# A helical minibinder against a polyketide cyclase/dehydrase

The target was a polyketide cyclase/dehydrase from Paenibacillaceae, possibly a single domain of the protein. The site lay across several beta strands and an adjoining loop, and the binder was an 85-residue helical miniprotein. All structures and outcomes here came from computational prediction, and none was measured at the bench.

Target sequence: MSTIRKEILIEAPPEQVWDAVSDIGAVHYRLVPGYTENTLVDGYERTLLLPNGGMTREYIVSIDDEERRMAYAVVEGRMPFLHHHASFQVFPHGDNGAKLIWITDFLPTHLAPEIEARIKRGAEVMKETIEAEAKGGVR

Starting binder sequence: MSQSERNLKILAEAIIKLLKIAEKAEPEEREEYLKRAERLIEMLEERHGDSERGKRFLEVLKKFVEAVKKGEKPDYEEFIEKELQ

Co-folded model of the target and the binder:
Amino acid sequence: MSTIRKEILIEAPPEQVWDAVSDIGAVHYRLVPGYTENTLVDGYERTLLLPNGGMTREYIVSIDDEERRMAYAVVEGRMPFLHHHASFQVFPHGDNGAKLIWITDFLPTHLAPEIEARIKRGAEVMKETIEAEAKGGVR
Amino acid sequence: MSQSERNLKILAEAIIKLLKIAEKAEPEEREEYLKRAERLIEMLEERHGDSERGKRFLEVLKKFVEAVKKGEKPDYEEFIEKELQ
Repeated sequence: MSTIRKEILIEAPPEQVWDAVSDIGAVHYRLVPGYTENTLVDGYERTLLLPNGGMTREYIVSIDDEERRMAYAVVEGRMPFLHHHASFQVFPHGDNGAKLIWITDFLPTHLAPEIEARIKRGAEVMKETIEAEAKGGVR
Repeated sequence: MSQSERNLKILAEAIIKLLKIAEKAEPEEREEYLKRAERLIEMLEERHGDSERGKRFLEVLKKFVEAVKKGEKPDYEEFIEKELQ
């Protein structure tokens, strides 16, 4: 399957979740600390510096504050993508929570098991990190 | 610090980290870490090669790569203290 949709329930206000997701230079401490060591932003390009010296270079395709939607594409990195496009979109959920929808489209299709595993772990870390920041930013 | 200055510092730190790993790596792994360092140097040149600070960083970091290739230990700490804090 070349499309993976992940729904992430986050116990934080939608505005705070969107603020974290749309802060494109802060991936390494607001979203996935430990999986990314640093983040470079240069115009519409974002480079994630990884443990062991790897990197992933991405284009930020759009940031839409009204829809709380951000789209990006991996254009260089360790995964042998022929094509990649992904998005985050934030919705209200319940009284005080948010639903973060993460959609990833890619080729070739045989990458799906590895991409799904990475998305699952990334979703867990993003949920924990964003919720911790909402409660006062304690670890 | 400007975004450009922050990016330059982060790239230089990442390159030095890779070179330190390459120094300690087994010979068969060393070339891979050197290639990664050289790829980051290419990115630094593309994005910062027109500035005086970028040109200075390139000159020094390329010398560090050559030293590691020769089995020599670069003086990373002098560069870090003078340029990166």

Initially, the binder's first helix lay against the target's Glu37, Asn38, Leu40, Val41 and Gly53. Its second helix reached the target's loop residue Asn52, along with Met55 and the charged Asp42, Glu45, Arg57 and Glu76. Every substitution below was in the binder, and each design was compared with the parent, meaning the best design up to that point.

1. Lys20Glu/Met43Ile gave a binder predicted to bind the target less readily. Position 20, in helix 1, had no stable contact either way. In helix 2, Met43 had grazed the target's Thr47, Met55 and Arg57, and isoleucine no longer reached Thr47. Binder Arg47 traded its salt bridge to target Asp42 for a hydrogen bond to Thr47, while binder Glu46 paired with Arg57. These mixed shifts did not clearly explain the loss, and the starting design remained the parent.

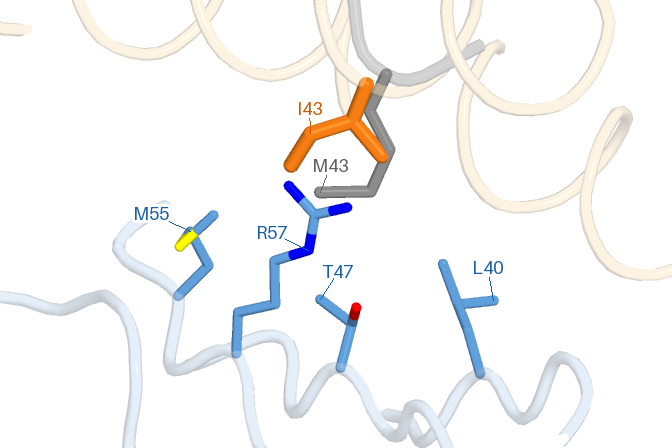
Met43Ile beside target Leu40, Thr47, Met55 and Arg57, with the old side chain gray, the new one orange and target residues blue. Here and below, any dashes link polar atoms that lie close in one sampled model; a bond that most other predictions lack is treated as absent in the text.

2. The predicted outcome for Ile21Arg/Arg47Lys, relative to the parent, was a gain. Ile21 had made no lasting contact, but arginine reached from helix 1 to the target's loop and hydrogen-bonded to the backbone of Pro51 and Asn52. Lys47 preserved the salt bridges to target Asp42 and Glu45, and binder Glu46 gained one to Arg57. An exposed loop backbone suits a long hydrogen-bond donor, though either substitution could have helped. Both were carried forward.

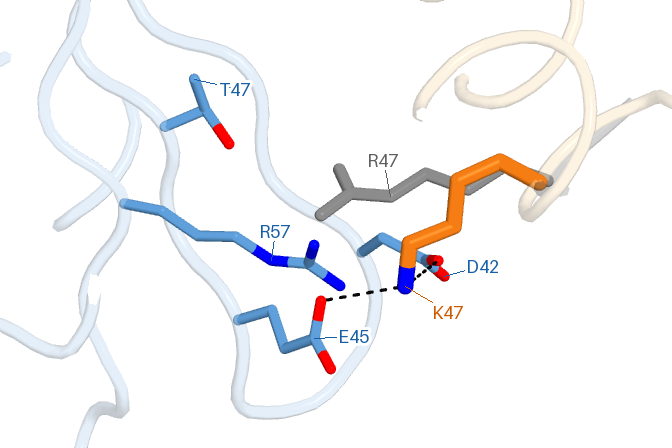
Arg47Lys with target Asp42, Glu45, Thr47 and Arg57.

3. After Leu18Asn/Met43Leu, the computed affinity was higher. Leu18 had simply rested on target Gly53, whereas asparagine also hydrogen-bonded to its backbone, which a glycine leaves accessible. Leu43 lay against target Met55 and Arg57, where methionine had met Thr47 and Met55. Binder Arg36 settled against the loop, although Arg21 lost its bond to Asn52. The shares of the two substitutions could not be separated, and this design became the parent.

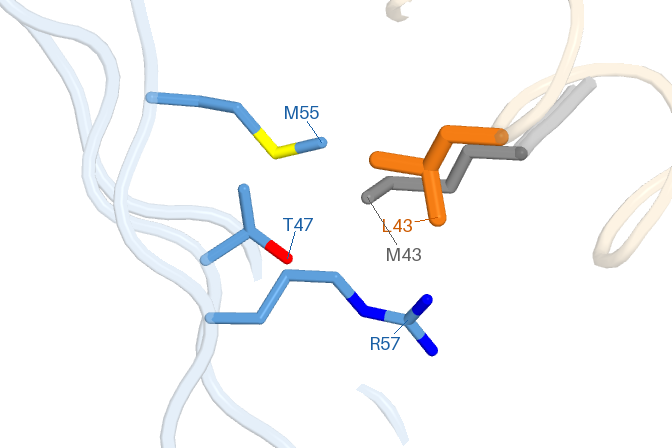
Met43Leu with target Thr47, Met55 and Arg57.

4. Asn7Ile/Arg36Tyr looked like a step backward in the prediction. Ile7, in helix 1, still touched target Leu40 but could not make asparagine's hydrogen bond to the Val41 backbone. Tyr36, in helix 2, covered target Asn52, Gly53 and Gly54 as arginine had, without bonding to the Asn52 backbone. Either missing hydrogen bond might have accounted for the decline, and the parent stood.

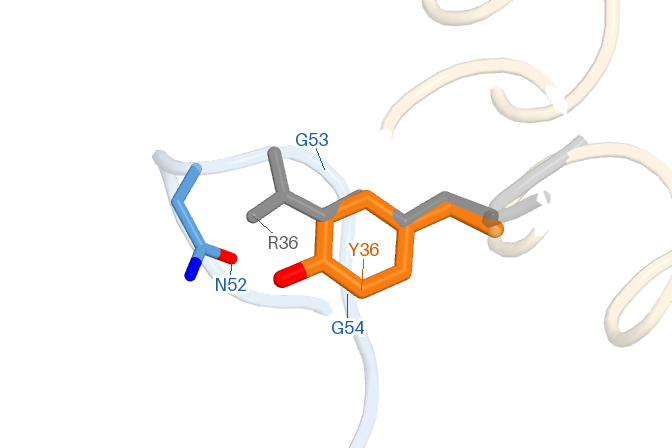
Arg36Tyr with target Asn52, Gly53 and Gly54.

5. With Arg36Gln/Val65Leu, the modelled binder appeared to bind just as tightly. Glutamine retained the hydrogen bond to the target's Asn52 backbone and added one to Arg78, which also paired with binder Glu32. Position 65, in helix 3, stayed out of the interface. A positive charge at 36 thus seemed dispensable, but neither substitution was adopted.

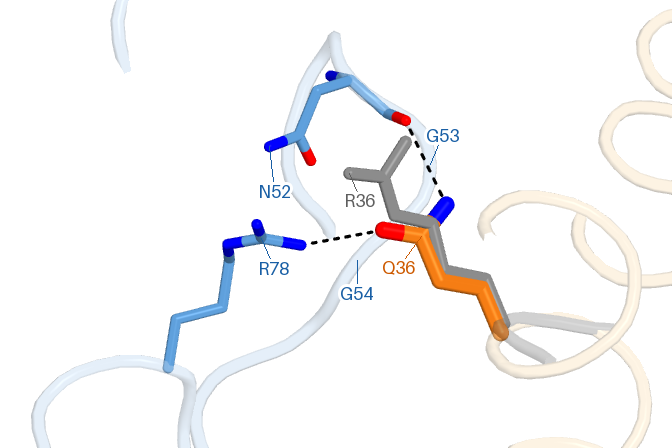
Arg36Gln with target Asn52, Gly53, Gly54 and Arg78.

6. The Leu11Tyr/Arg36Leu binder was expected to engage the target less readily and was set aside. Tyrosine, in helix 1, met target Leu40 as leucine had. Leu36 touched only target Gly54, and although binder Arg21 regained its bond to Asn52, the salt bridges from Glu46 to target Arg57 and from Lys47 to target Asp42 disappeared. Extra bulk at 11 or poorer loop coverage at 36 may have shifted the helices.

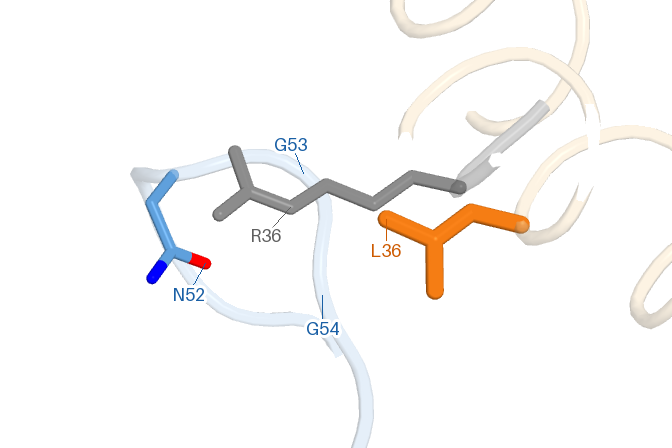
Arg36Leu with target Asn52, Gly53 and Gly54.

7. For Ala14Glu/Leu43Met, the computed result against the parent was a large loss. Ala14, in helix 1, had just brushed target Leu49. Glutamate pressed a carboxylate against that hydrophobic side chain and close to target Glu37, a likely source of repulsion. Met43 touched Thr47 in place of Met55 and Arg57, and the binder's Leu40 also left Met55. Neither substitution was kept.

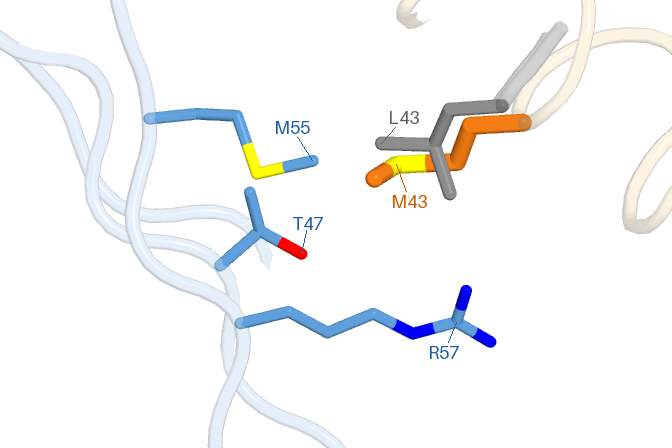
Leu43Met with target Thr47, Met55 and Arg57.

8. Following Asn7Ala/Arg21Met, predicted affinity was lower, so the parent was retained. Alanine lost the hydrogen bond to target Val41 and scarcely reached Leu40. Methionine leaned on target Asn52 but could not bond to the Pro51 backbone, a role that binder Lys17 took over. Arg36 also loosened from the loop. Removing donors from both ends of helix 1 was plausibly the cost.

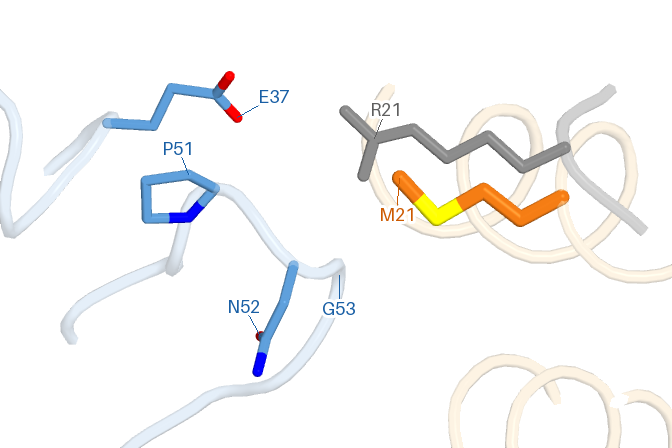
Arg21Met with target Glu37, Pro51, Asn52 and Gly53.

9. Frankly, Arg21Leu/Arg39Trp looked like a setback in the model. Leu21 gave up the bond to target Pro51, with Lys17 again stepping in. In helix 2, tryptophan spread over target Met55, Arg57 and Glu76, replacing arginine's salt bridge to Glu76 with a hydrogen bond. It removed a positive charge from beside Arg57, but binder Leu43 lost touch with Met55 and Arg57, perhaps through crowding. The design was dropped.

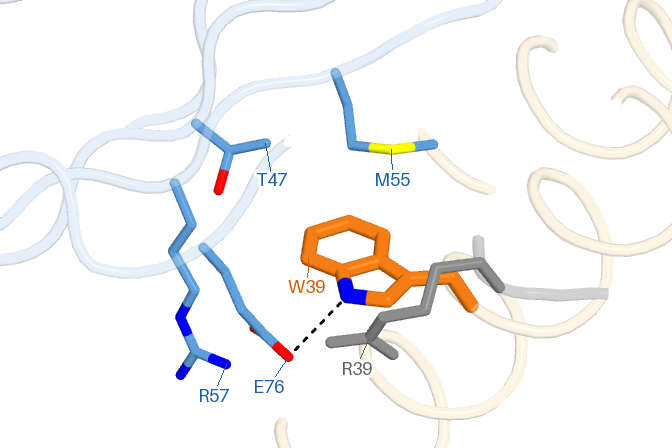
Arg39Trp with target Thr47, Met55, Arg57 and Glu76.

10. With Gln3Glu/Leu43Phe, binding was predicted to be about as tight as the parent's. Glu3, at the start of helix 1, made fuller contact with target Val41 than glutamine had, and Phe43 added target Thr47 to leucine's partners, Met55 and Arg57. There was evidently room for a ring at 43, but the added contact brought no net benefit and the parent stayed.

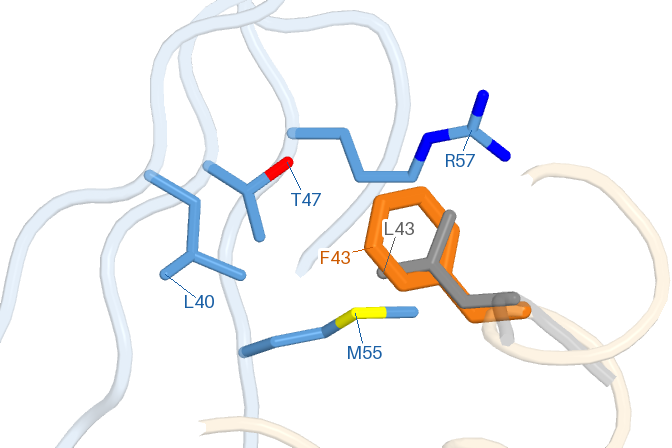
Leu43Phe with target Leu40, Thr47, Met55 and Arg57.

11. Leu11Tyr/Lys17Arg was predicted to bind far less readily and was discarded. Tyr11 still met target Leu40, and Arg17, in helix 1, kept lysine's salt bridge to target Glu37. Binder Asn7 gained a hydrogen bond to Asp42, yet the binder's Arg39, Leu40 and Leu43 all came away from target Met55. Larger side chains on helix 1 may have tilted helix 2 off the sheet.

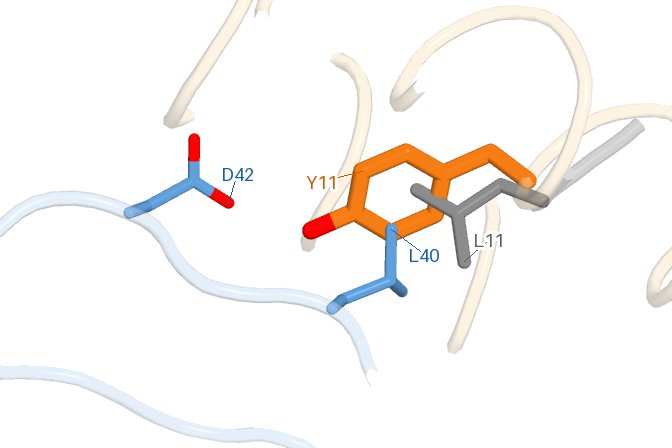
Leu11Tyr with target Leu40 and Asp42.

12. Set against the parent, Asn7Val/Ile10Trp was a large predicted loss. The binder could not be placed with confidence, so its new contacts were unknown. Valine could not have supplied Asn7's hydrogen bond to target Val41, and tryptophan may have been too big for Ile10's place against target Asn38 and Leu40. The parent was unchanged.

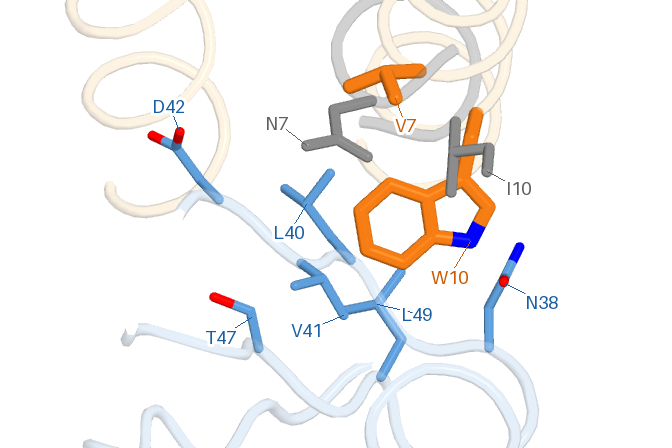
Ile10Trp and Asn7Val with target Asn38, Leu40, Val41, Asp42, Thr47 and Leu49.

13. After Arg36Tyr/Leu43Ser, the modelled affinity was about the same, and the parent was kept. Tyr36 again covered the target's loop without bonding to Asn52. Serine abandoned target Met55 and Arg57, while binder Glu46 was no longer close to the like-charged target Glu45. Tolerance of tyrosine here pointed toward Asn7Ile as the trouble in design 4, and tolerance of serine hinted that Asn18 had mattered more than Leu43 in design 3.

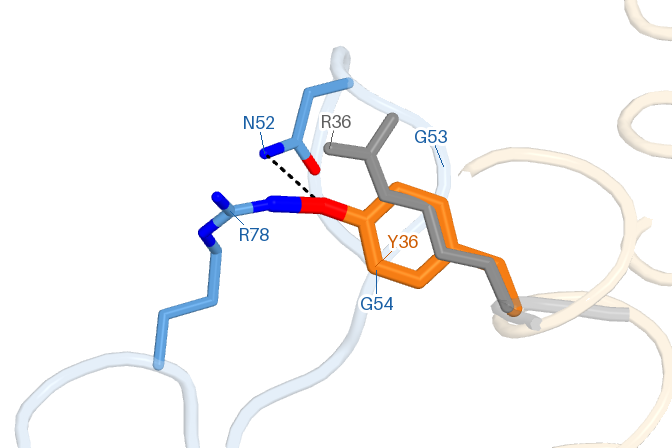
Arg36Tyr with target Asn52, Gly53, Gly54 and Arg78.

14. Arg36Gln/Leu43Arg looked, by prediction, like a wash. Glutamine again held the target's Asn52 backbone. Arg43 lay along target Met55 and Arg57 and formed a salt bridge to Glu45, but placed its charge near Arg57, which lost its pairing with binder Glu46. The electrostatic gains and losses may have cancelled, and the design was not carried forward.

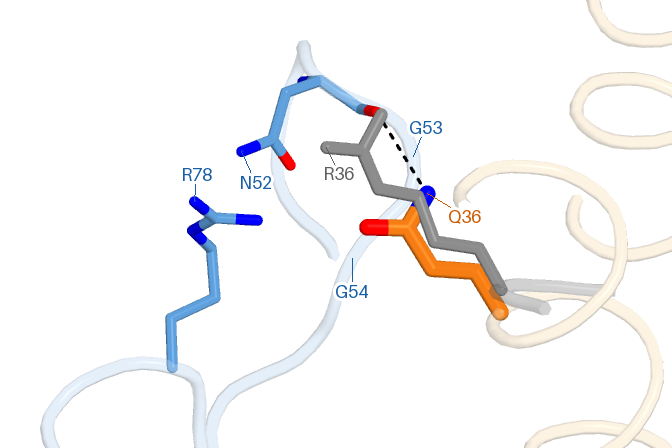
Arg36Gln with target Asn52, Gly53, Gly54 and Arg78.

15. With Ala14Glu/Leu40Ile, the binder appeared in the model to bind much less tightly and was rejected. Glu14 once more sat near target Glu37, and binder Asn18 lost its hold on Gly53. In helix 2, Ile40 only skimmed the target Met55 that leucine had rested against. Since both designs containing Glu14 fell sharply, charge repulsion was a strong suspect, though never tested alone.

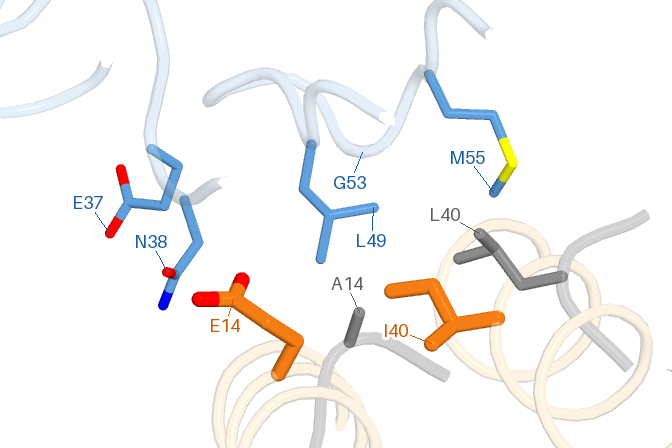
Ala14Glu and Leu40Ile with target Glu37, Asn38, Leu49, Gly53 and Met55.

16. The Lys17Arg/Leu43Lys design was expected to bind far less readily, leaving the parent in place. Arg17 still paired with target Glu37. Lys43 stayed on target Met55 and gained a salt bridge to Glu45 and a hydrogen bond to Thr47, while binder Glu46 lost Arg57. The contacts did not explain so large a drop. Arginine had been tolerated at 43, so suspicion fell on Lys17Arg, shared with design 11.

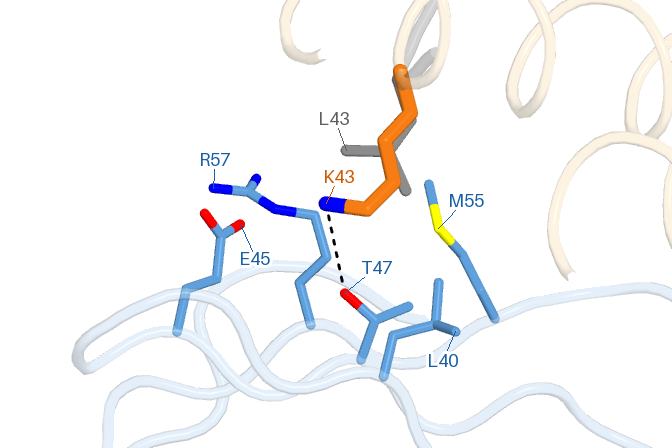
Leu43Lys with target Leu40, Glu45, Thr47, Met55 and Arg57.

17. The computed outcome for Arg36Asn/Arg53Glu was a draw with the parent, which remained. The shorter asparagine touched only target Gly53 and lost the bond to Asn52. The binder's position 53, in helix 3, had no persistent contact with either charge. This was further evidence that the hydrogen bond from position 36 was optional.

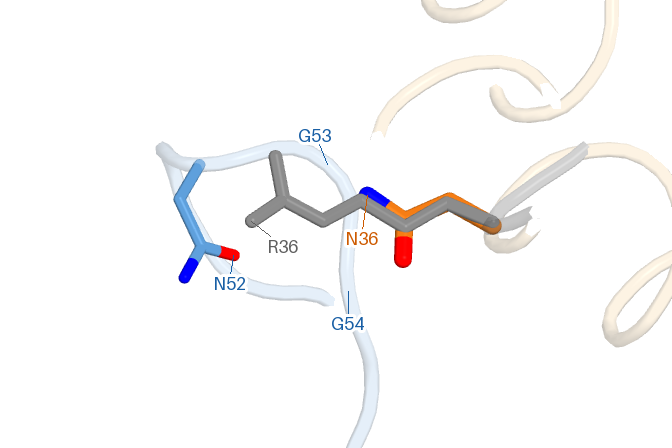
Arg36Asn with target Asn52, Gly53 and Gly54.

18. After Arg39Ile/Lys47Glu, predicted affinity was far lower, and no reliable binding geometry emerged. Isoleucine could not have replaced Arg39's salt bridge to target Glu76. In the parent's orientation, Glu47 would have faced target Asp42 and Glu45, turning attraction into repulsion. Either change could have unseated helix 2, and neither was kept.

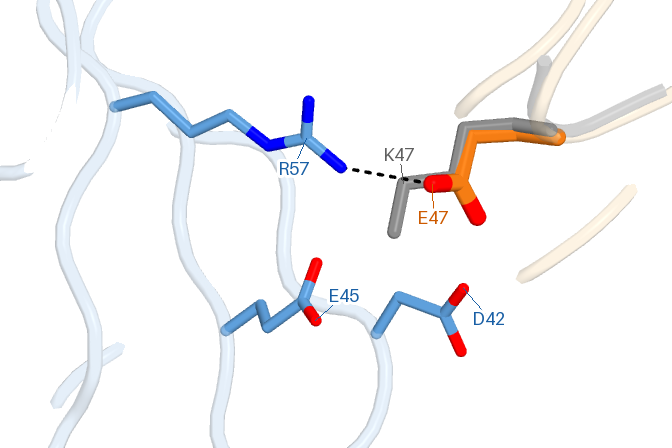
Lys47Glu with target Asp42, Glu45 and Arg57.

19. Gln3Trp/Ile10Tyr looked like a step back in predicted binding. Trp3 lay more fully against target Val41 than glutamine had, and Tyr10 kept isoleucine's contacts with target Asn38 and Leu40, but binder Leu43 slipped off Met55. As in design 12, a ring at 10 may have been too bulky, although Trp3 could also have contributed. The parent stood.

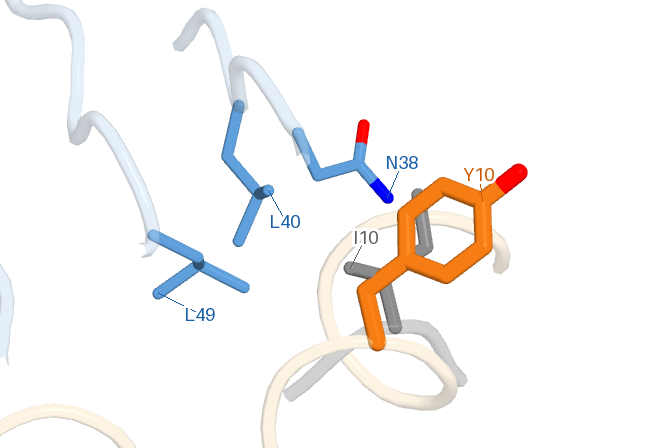
Ile10Tyr with target Asn38, Leu40 and Leu49.

The best overall was design 3, carrying Leu18Asn/Ile21Arg/Met43Leu/Arg47Lys. It was predicted to bind far better than the starting design, with a confidently modelled interface.

Final binder sequence: MSQSERNLKILAEAIIKNLKRAEKAEPEEREEYLKRAERLIELLEEKHGDSERGKRFLEVLKKFVEAVKKGEKPDYEEFIEKELQ

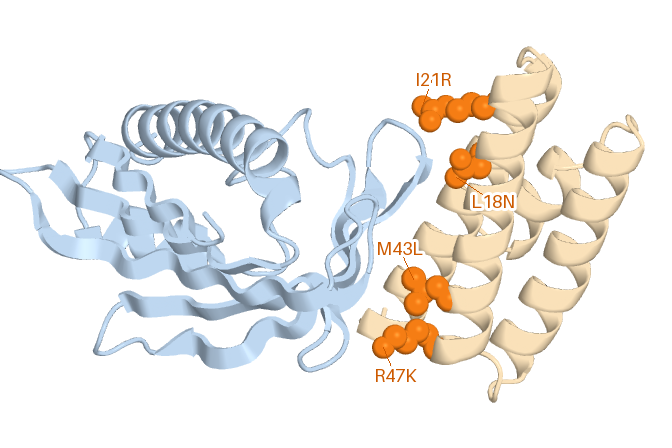
The final complex, with the target pale blue, the binder pale orange and side chains that differ from the start as orange spheres.

Because substitutions came in pairs, the preferences at single positions remained inferences. On helix 1, the predictions favored hydrogen-bond donors facing exposed target backbone: Asn7 to Val41, Asn18 to Gly53 and Arg21 to Pro51. Between them, they favored aliphatic Ile10 and Leu11 against target Leu40, a small Ala14 beside Leu49, and Lys17 paired with Glu37.

On helix 2, they favored the binder's Leu40 on target Met55, with charges matched around it: Arg39 to target Glu76, Glu46 to Arg57, and Lys47 to Asp42 and Glu45. Positions 36 and 43 each accepted varied side chains, though none improved on the final arginine and leucine. The predictions argued against nonpolar residues at 7, 21 or 39, aromatic rings at 10 or 11, arginine at 17, and glutamate at 14 or 47, where it would face the target's own acidic side chains.